# A minibinder against a zinc ribbon domain-containing protein

The target was a zinc ribbon domain-containing protein from Alphaproteobacteria.

Target sequence: MDRDASTPPAQKGGASSSAYLHPYACFRCRKSFKRASRANAVLTCPDCGGPSIGLTRKFKPPKRTDIKQWEKVEALVRHGFLFWSLGEPYPETLDQVTAFAQRHAGFIGRERAKRPDAYAQIEAALSDMSGTLK

Starting binder sequence: QRRRALRLVRTIESTSAEEPTLESIAALVRRHLGEAEAERLERGARLRRLQPNTLMLRFRSEDRTIIFFALRDGDGWRGKLFVFRNPAAAAQ

The predicted pose of the binder on its target:
Amino acid sequence: MDRDASTPPAQKGGASSSAYLHPYACFRCRKSFKRASRANAVLTCPDCGGPSIGLTRKFKPPKRTDIKQWEKVEALVRHGFLFWSLGEPYPETLDQVTAFAQRHAGFIGRERAKRPDAYAQIEAALSDMSGTLK
Amino acid sequence: QRRRALRLVRTIESTSAEEPTLESIAALVRRHLGEAEAERLERGARLRRLQPNTLMLRFRSEDRTIIFFALRDGDGWRGKLFVFRNPAAAAQ
Repeated sequence: MDRDASTPPAQKGGASSSAYLHPYACFRCRKSFKRASRANAVLTCPDCGGPSIGLTRKFKPPKRTDIKQWEKVEALVRHGFLFWSLGEPYPETLDQVTAFAQRHAGFIGRERAKRPDAYAQIEAALSDMSGTLK
Repeated sequence: QRRRALRLVRTIESTSAEEPTLESIAALVRRHLGEAEAERLERGARLRRLQPNTLMLRFRSEDRTIIFFALRDGDGWRGKLFVFRNPAAAAQ
């Protein structure tokens, strides 16, 4: 287990836990950016002003032009994945996502139960990206 | 200041012996947010099963977004209703 799956507290100095950057993904822009704090499950995308979803530090964003991989990532997030290490690799293609989500349904359910406020913010953000105002 | 994301303004917890329905969630909304919001939600929202023990309702109106999660808890259900304020709409 080479990743600390838990959010490790900062050990440096013991004062503030800002030694690590946390990725946020914007599905409208197909971009990722990092912030020092993980306190917010959703932040404003610096490029488009829409929502960006906080993921684990193990998330590796696809290239912006790789639309199929970004669609796969979004589908995984809509199923509740925040890209923790799961003991197997994440799916390579979009059509594998549903079966993958079924295999991990118990884990996802437990994560939602631990962090209902964060998942509500994520679901609200995903609704905003789906809806058009006007 | 620079926030354009939805703002969480209220949470409401509930429990029930029976699995939540669109009608029971609308009743919760009526009690806490009023009749007009409950009617809009009942007409426009869909209750989805995310996992066998997890239900979700997502409803967006002009000025609010409502998320409801229900989790099976033993023989009953625990629910949580989240009310968000949408970003300001464009001028009419």

All structures and binding outcomes here came from a structure prediction model, and none was measured experimentally.

## The binder's sheet and the target's helices

Step 1 introduced F69W, which was predicted to weaken binding greatly. F69, on the binder's fourth strand, had rested against target Y119 and A120, whereas the tryptophan variant could not be placed reliably on the target. The larger indole probably did not fit the space available to the phenyl ring. The starting design remained the parent, the design to which new mutations were added.

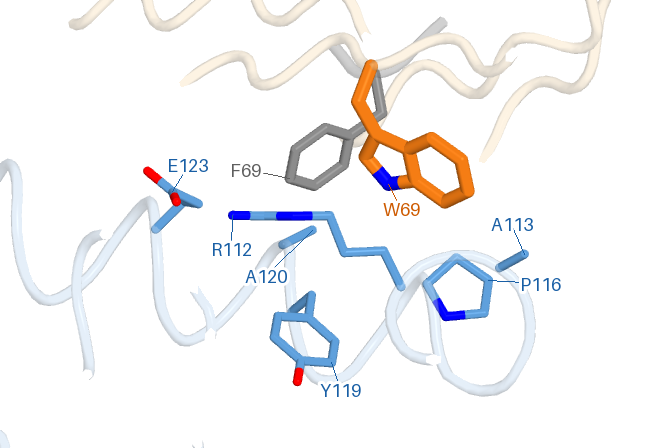
F69W beside target R112, A113, P116, Y119, A120 and E123, with the old side chain in gray, the new one in orange and target residues in blue. These views use one predicted model apiece and draw its polar contacts as dashes; the text goes by what most predictions agree on, which may be fewer bonds.

Step 2 combined F69D/F84Y, and the modelled interface deteriorated severely. In the parent, F84 on the fifth strand covered target A120, Q121 and A124, but the variant had no dependable binding geometry and was dropped. Burying a carboxylate in place of F69 was likely costly, although its effect could not be separated from that of the added hydroxyl at position 84.

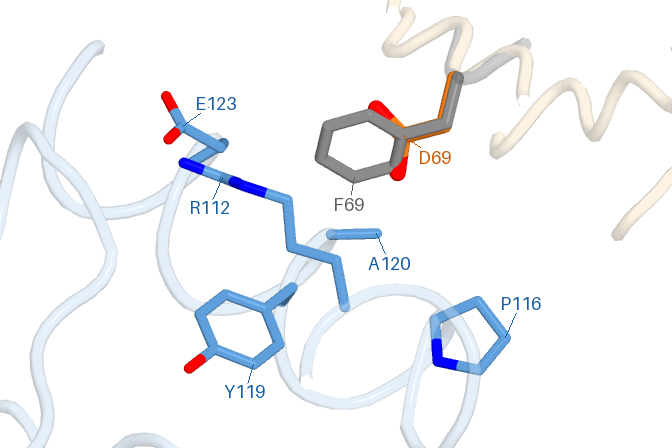
F69D, with the variant laid onto the parent's pose, near target R112, P116, Y119, A120 and E123.

R58T, in step 3, was predicted to improve binding. R58 on the binder's third strand had formed a salt bridge with target E123 and leaned on target S127, while threonine made no lasting contact. The contacts alone did not explain the gain, though a short, β-branched residue may have suited the strand better than a long, flexible one. This variant became the parent.

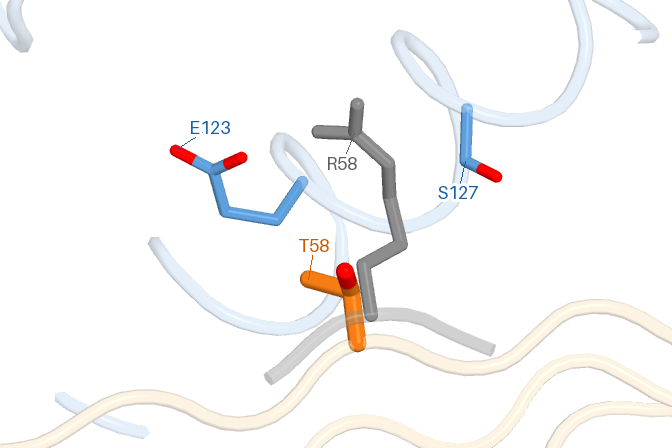
R58T with target E123 and S127.

In step 4, Q1R/R60S was predicted to impair binding. Binder position 1 did not engage the target as either residue. R60, on the third strand, had lain against target D128 and paired with its charge, whereas serine only grazed target S127. Losing that pairing was the likelier cause, though it was not tested separately. Neither mutation was kept.

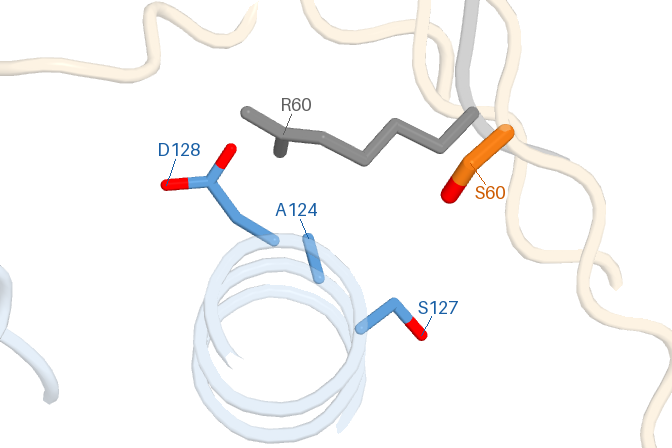
R60S with target A124, S127 and D128.

The R46W/F84G pair of step 5 was predicted to weaken binding sharply. R46, on the binder's second strand, had made no stable contact, while F84 had covered part of a target helix. The variant could not be positioned with confidence and was discarded. Glycine removes the whole ring and tends to destabilize strands, which made F84G a plausible cause, but R46W may have contributed.

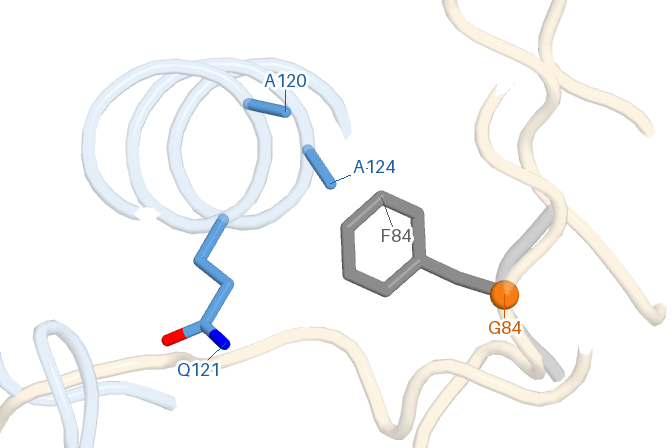
F84G, with the variant superposed on the parent's pose, near target A120, Q121 and A124.

With R3L/F69Y in step 6, the modelled interface deteriorated greatly. Binder R3 had brushed target T44, G49 and G50, and leucine settled on target L43 instead. Binder Y69 met target R112 and P116 rather than Y119 and A120, and the whole binder shifted. Its R48 gained a salt bridge to target E123, but its L6 left target D128, and its Q51 lost both a hydrogen bond to the backbone of target A105 and contact with target G109. The site around position 69 may have had no room for even a hydroxyl, though a role for R3L could not be excluded. The parent stayed.

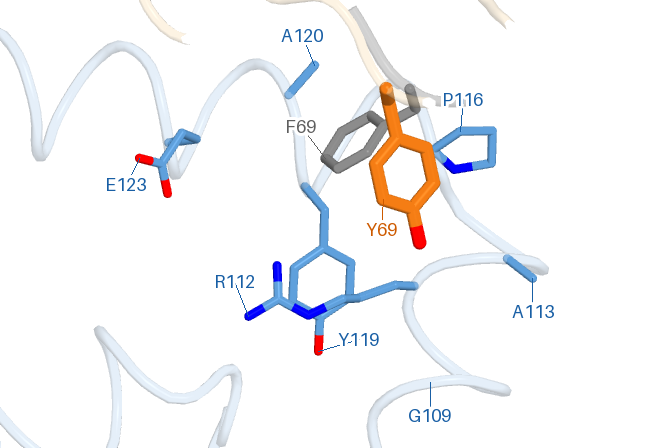
F69Y among target G109, R112, A113, P116, Y119, A120 and E123.

Step 7 tested R46Y alone, and it was predicted to weaken binding. Neither side chain held on to the target, yet the binder's placement changed. Direct contacts offered no explanation, so the effect may have been indirect, and the mutation was not retained.

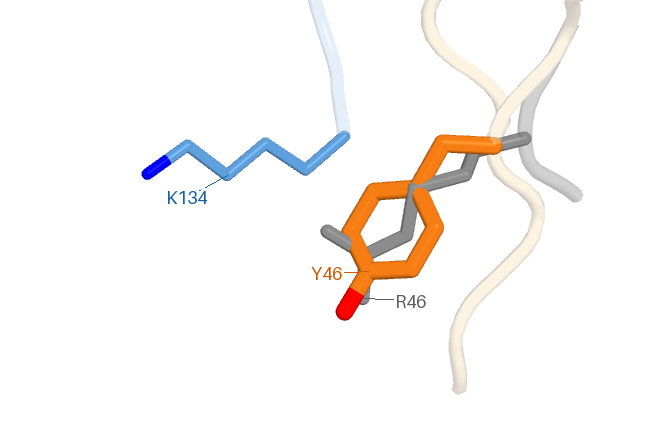
R46Y with target K134.

F82M followed in step 8 and was predicted to impair binding severely. F82, on the binder's fifth strand, had sat against target P116, D117 and A120. With methionine, no trustworthy arrangement of the complex emerged, and the parent was unchanged. Hydrophobicity alone was apparently insufficient: a flat, rigid ring probably covered the proline and alanine better than a flexible chain could.

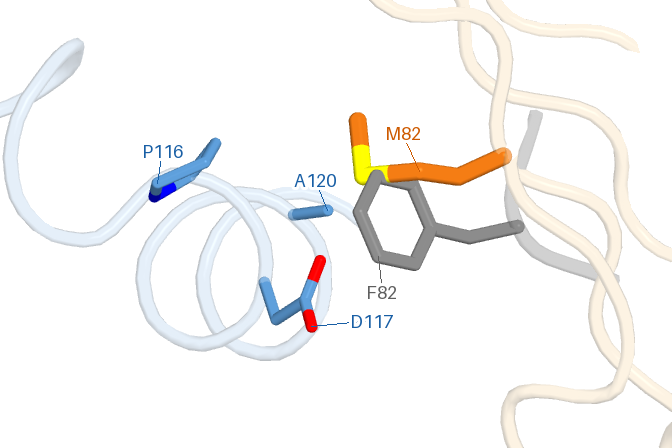
F82M with target P116, D117 and A120.

## The N-terminal loop and the sheet face

A5R, in step 9, left predicted binding about the same. Binder A5 had made a backbone hydrogen bond to target T44, and arginine bonded to the backbone of target V42 instead. One polar link to this target strand seemed to be worth about as much as the other, and the mutation was not adopted.

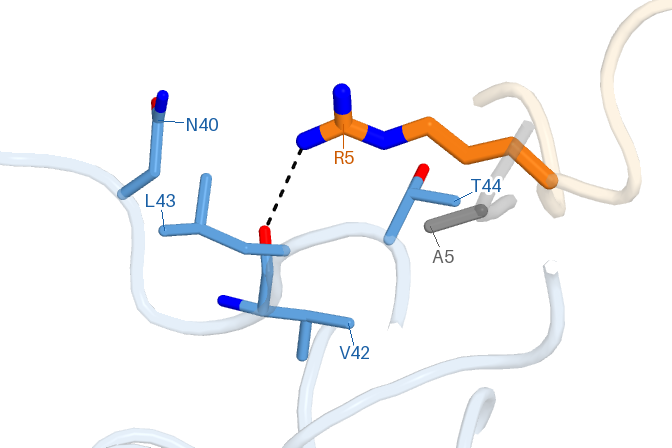
A5R with target N40, V42, L43 and T44.

Step 10 paired R60S/I67V, and the modelled interface deteriorated. Binder S60 made a hydrogen bond to target S127 but gave up the salt bridge and packing with target D128. On the fourth strand, V67 reached the same target residues as isoleucine (A120, E123 and A124) with one carbon fewer. Both variants containing R60S had now fared worse, which suggested that the arginine mattered, although looser packing by valine was also possible. The pair was set aside.

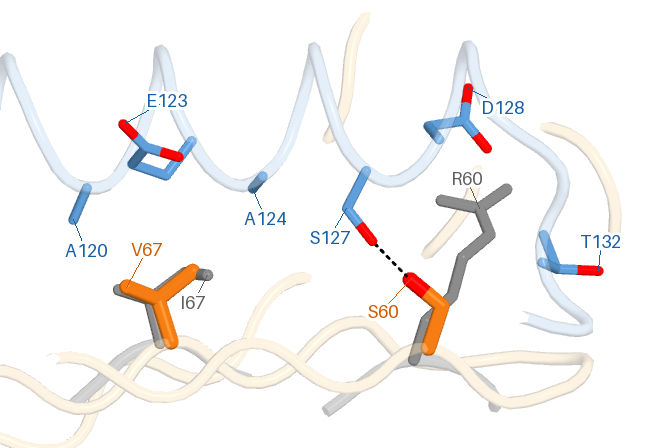
I67V and R60S with target A120, E123, A124, S127, D128 and T132.

In step 11, A5I/L71H was predicted to strengthen binding. In place of alanine's backbone hydrogen bond, binder I5 nestled against target L43, G50 and P51. H71, on the binder's fourth strand, touched target A113 just as leucine had. The added nonpolar contact with the target's strands was the more evident explanation, but neither mutation was tried alone. Both joined R58T in the new parent.

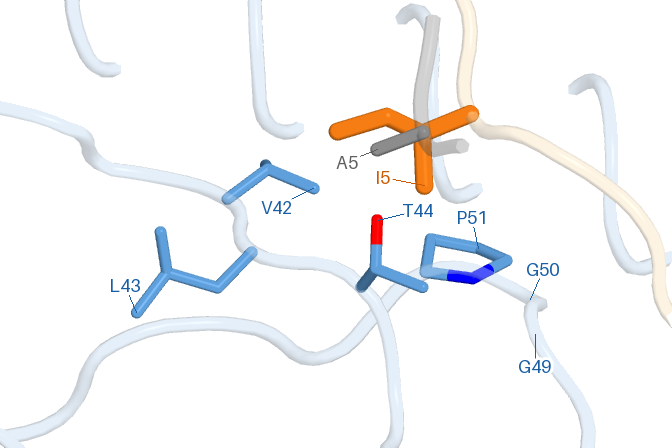
A5I with target V42, L43, T44, G49, G50 and P51.

Q1Y/R2Y, in step 12, caused a large deterioration of the modelled interface. Binder Q1 had made glancing contact with target C48, and binder R2 with target T44 and G49, while neither tyrosine found a steady partner. Such small losses did not account for the size of the decline. The parent was retained.

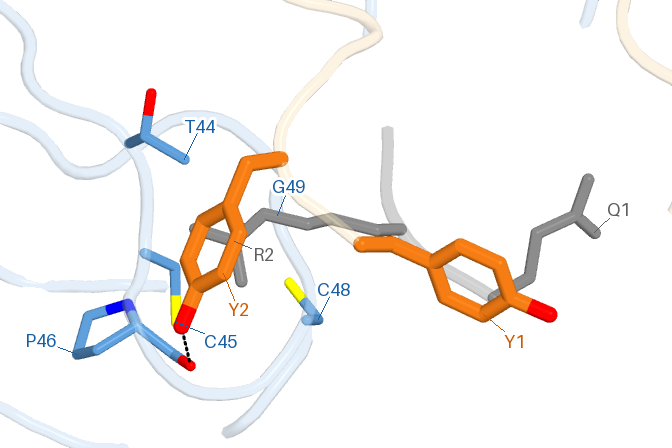
Q1Y and R2Y, with the parent laid onto the variant's pose, near target T44, C45, P46, C48 and G49.

Step 13 made the single mutation L6P, and the modelled interface improved. Leucine had contacted target A124 and D128, and proline kept both and added target A125. Elsewhere, binder T58 came to rest on target E123. Proline restricts the backbone and may have held the loop in a shape that fitted the target helix. L6P was carried forward.

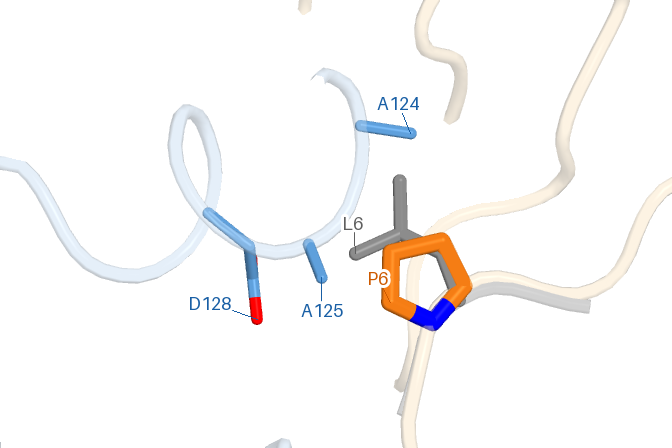
L6P with target A124, A125 and D128.

## The rim of the interface and beyond

Predicted binding was essentially unchanged by E42R/D73E in step 14. Binder positions 42, on the second helix, and 73, on the fourth strand, had no persistent target contact before or after. Binder R60 lost its contact with target S127 at no apparent cost. Neither mutation was taken up.

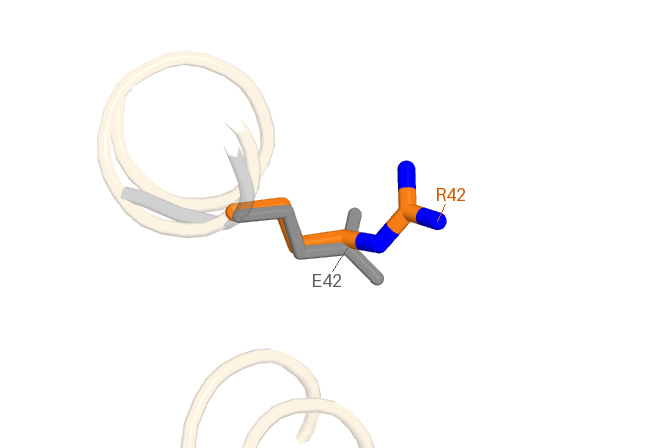
E42R, with no target residue close enough to be drawn.

Step 15, Q51A, made little difference to the modelled interface. Glutamine on the binder's second strand had touched target A105 and G109, and alanine reached only A105. The longer side chain therefore appeared dispensable, but the parent stayed as it was.

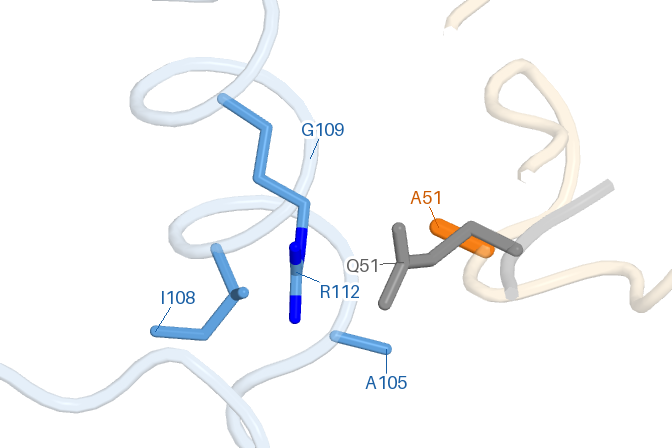
Q51A with target A105, I108, G109 and R112.

In step 16, E42R on its own left predicted binding much as before. Neither residue reached the target, which probably explained why a charge reversal was tolerated. It was not kept.

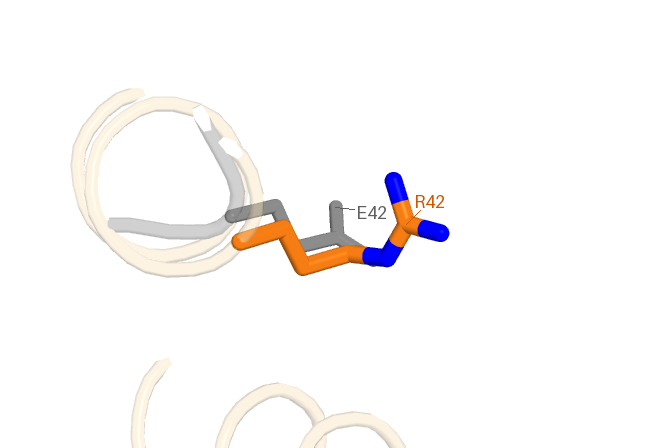
E42R on the binder, with no target residue near enough to show.

## The whole interface

The best design was the one from step 13, carrying A5I/L6P/R58T/L71H. It was predicted to bind far better than the starting design, and its interface was modelled with confidence.

Final binder sequence: QRRRIPRLVRTIESTSAEEPTLESIAALVRRHLGEAEAERLERGARLRRLQPNTLMLTFRSEDRTIIFFAHRDGDGWRGKLFVFRNPAAAAQ

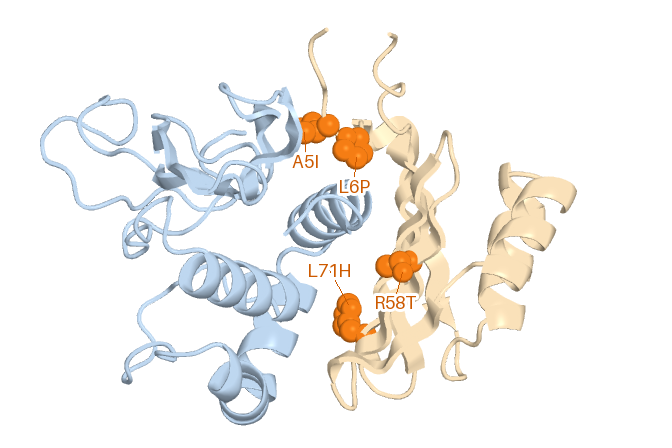
The final complex, with the target in pale blue, the binder in pale orange and side chains that differ from the start as orange spheres.

The predictions favored a hydrophobic sheet face laid over the target's helical surface from P116 to A124. Binder I67, F69, F82 and F84 surrounded target A120, whose small side chain likely allowed close approach. Phenylalanine was strongly preferred to tryptophan at position 69 and to methionine at 82. The support for F84 and I67 was less direct, since they were changed only in double mutants.

Around this core, the favored binder had salt bridges from K80 to target D117 and from R48 to target E123, though neither position was varied, and it kept a long, basic R60 next to target D128. Not every charge pair helped, as threonine was preferred to a salt-bridging arginine at 58. In the N-terminal loop, the predictions favored proline at 6 against the target helix and, in combination with H71, a branched nonpolar residue at 5 against the target's strands. Binder positions 42, 51 and 73 tolerated the changes tried, without gain.

The predictions argued against tyrosines at binder positions 1 and 2 together, an aromatic residue at 46 and, probably, serine at 60. Above all, they favored leaving the core phenylalanines in place, since every variant that altered one was predicted to bind far more weakly.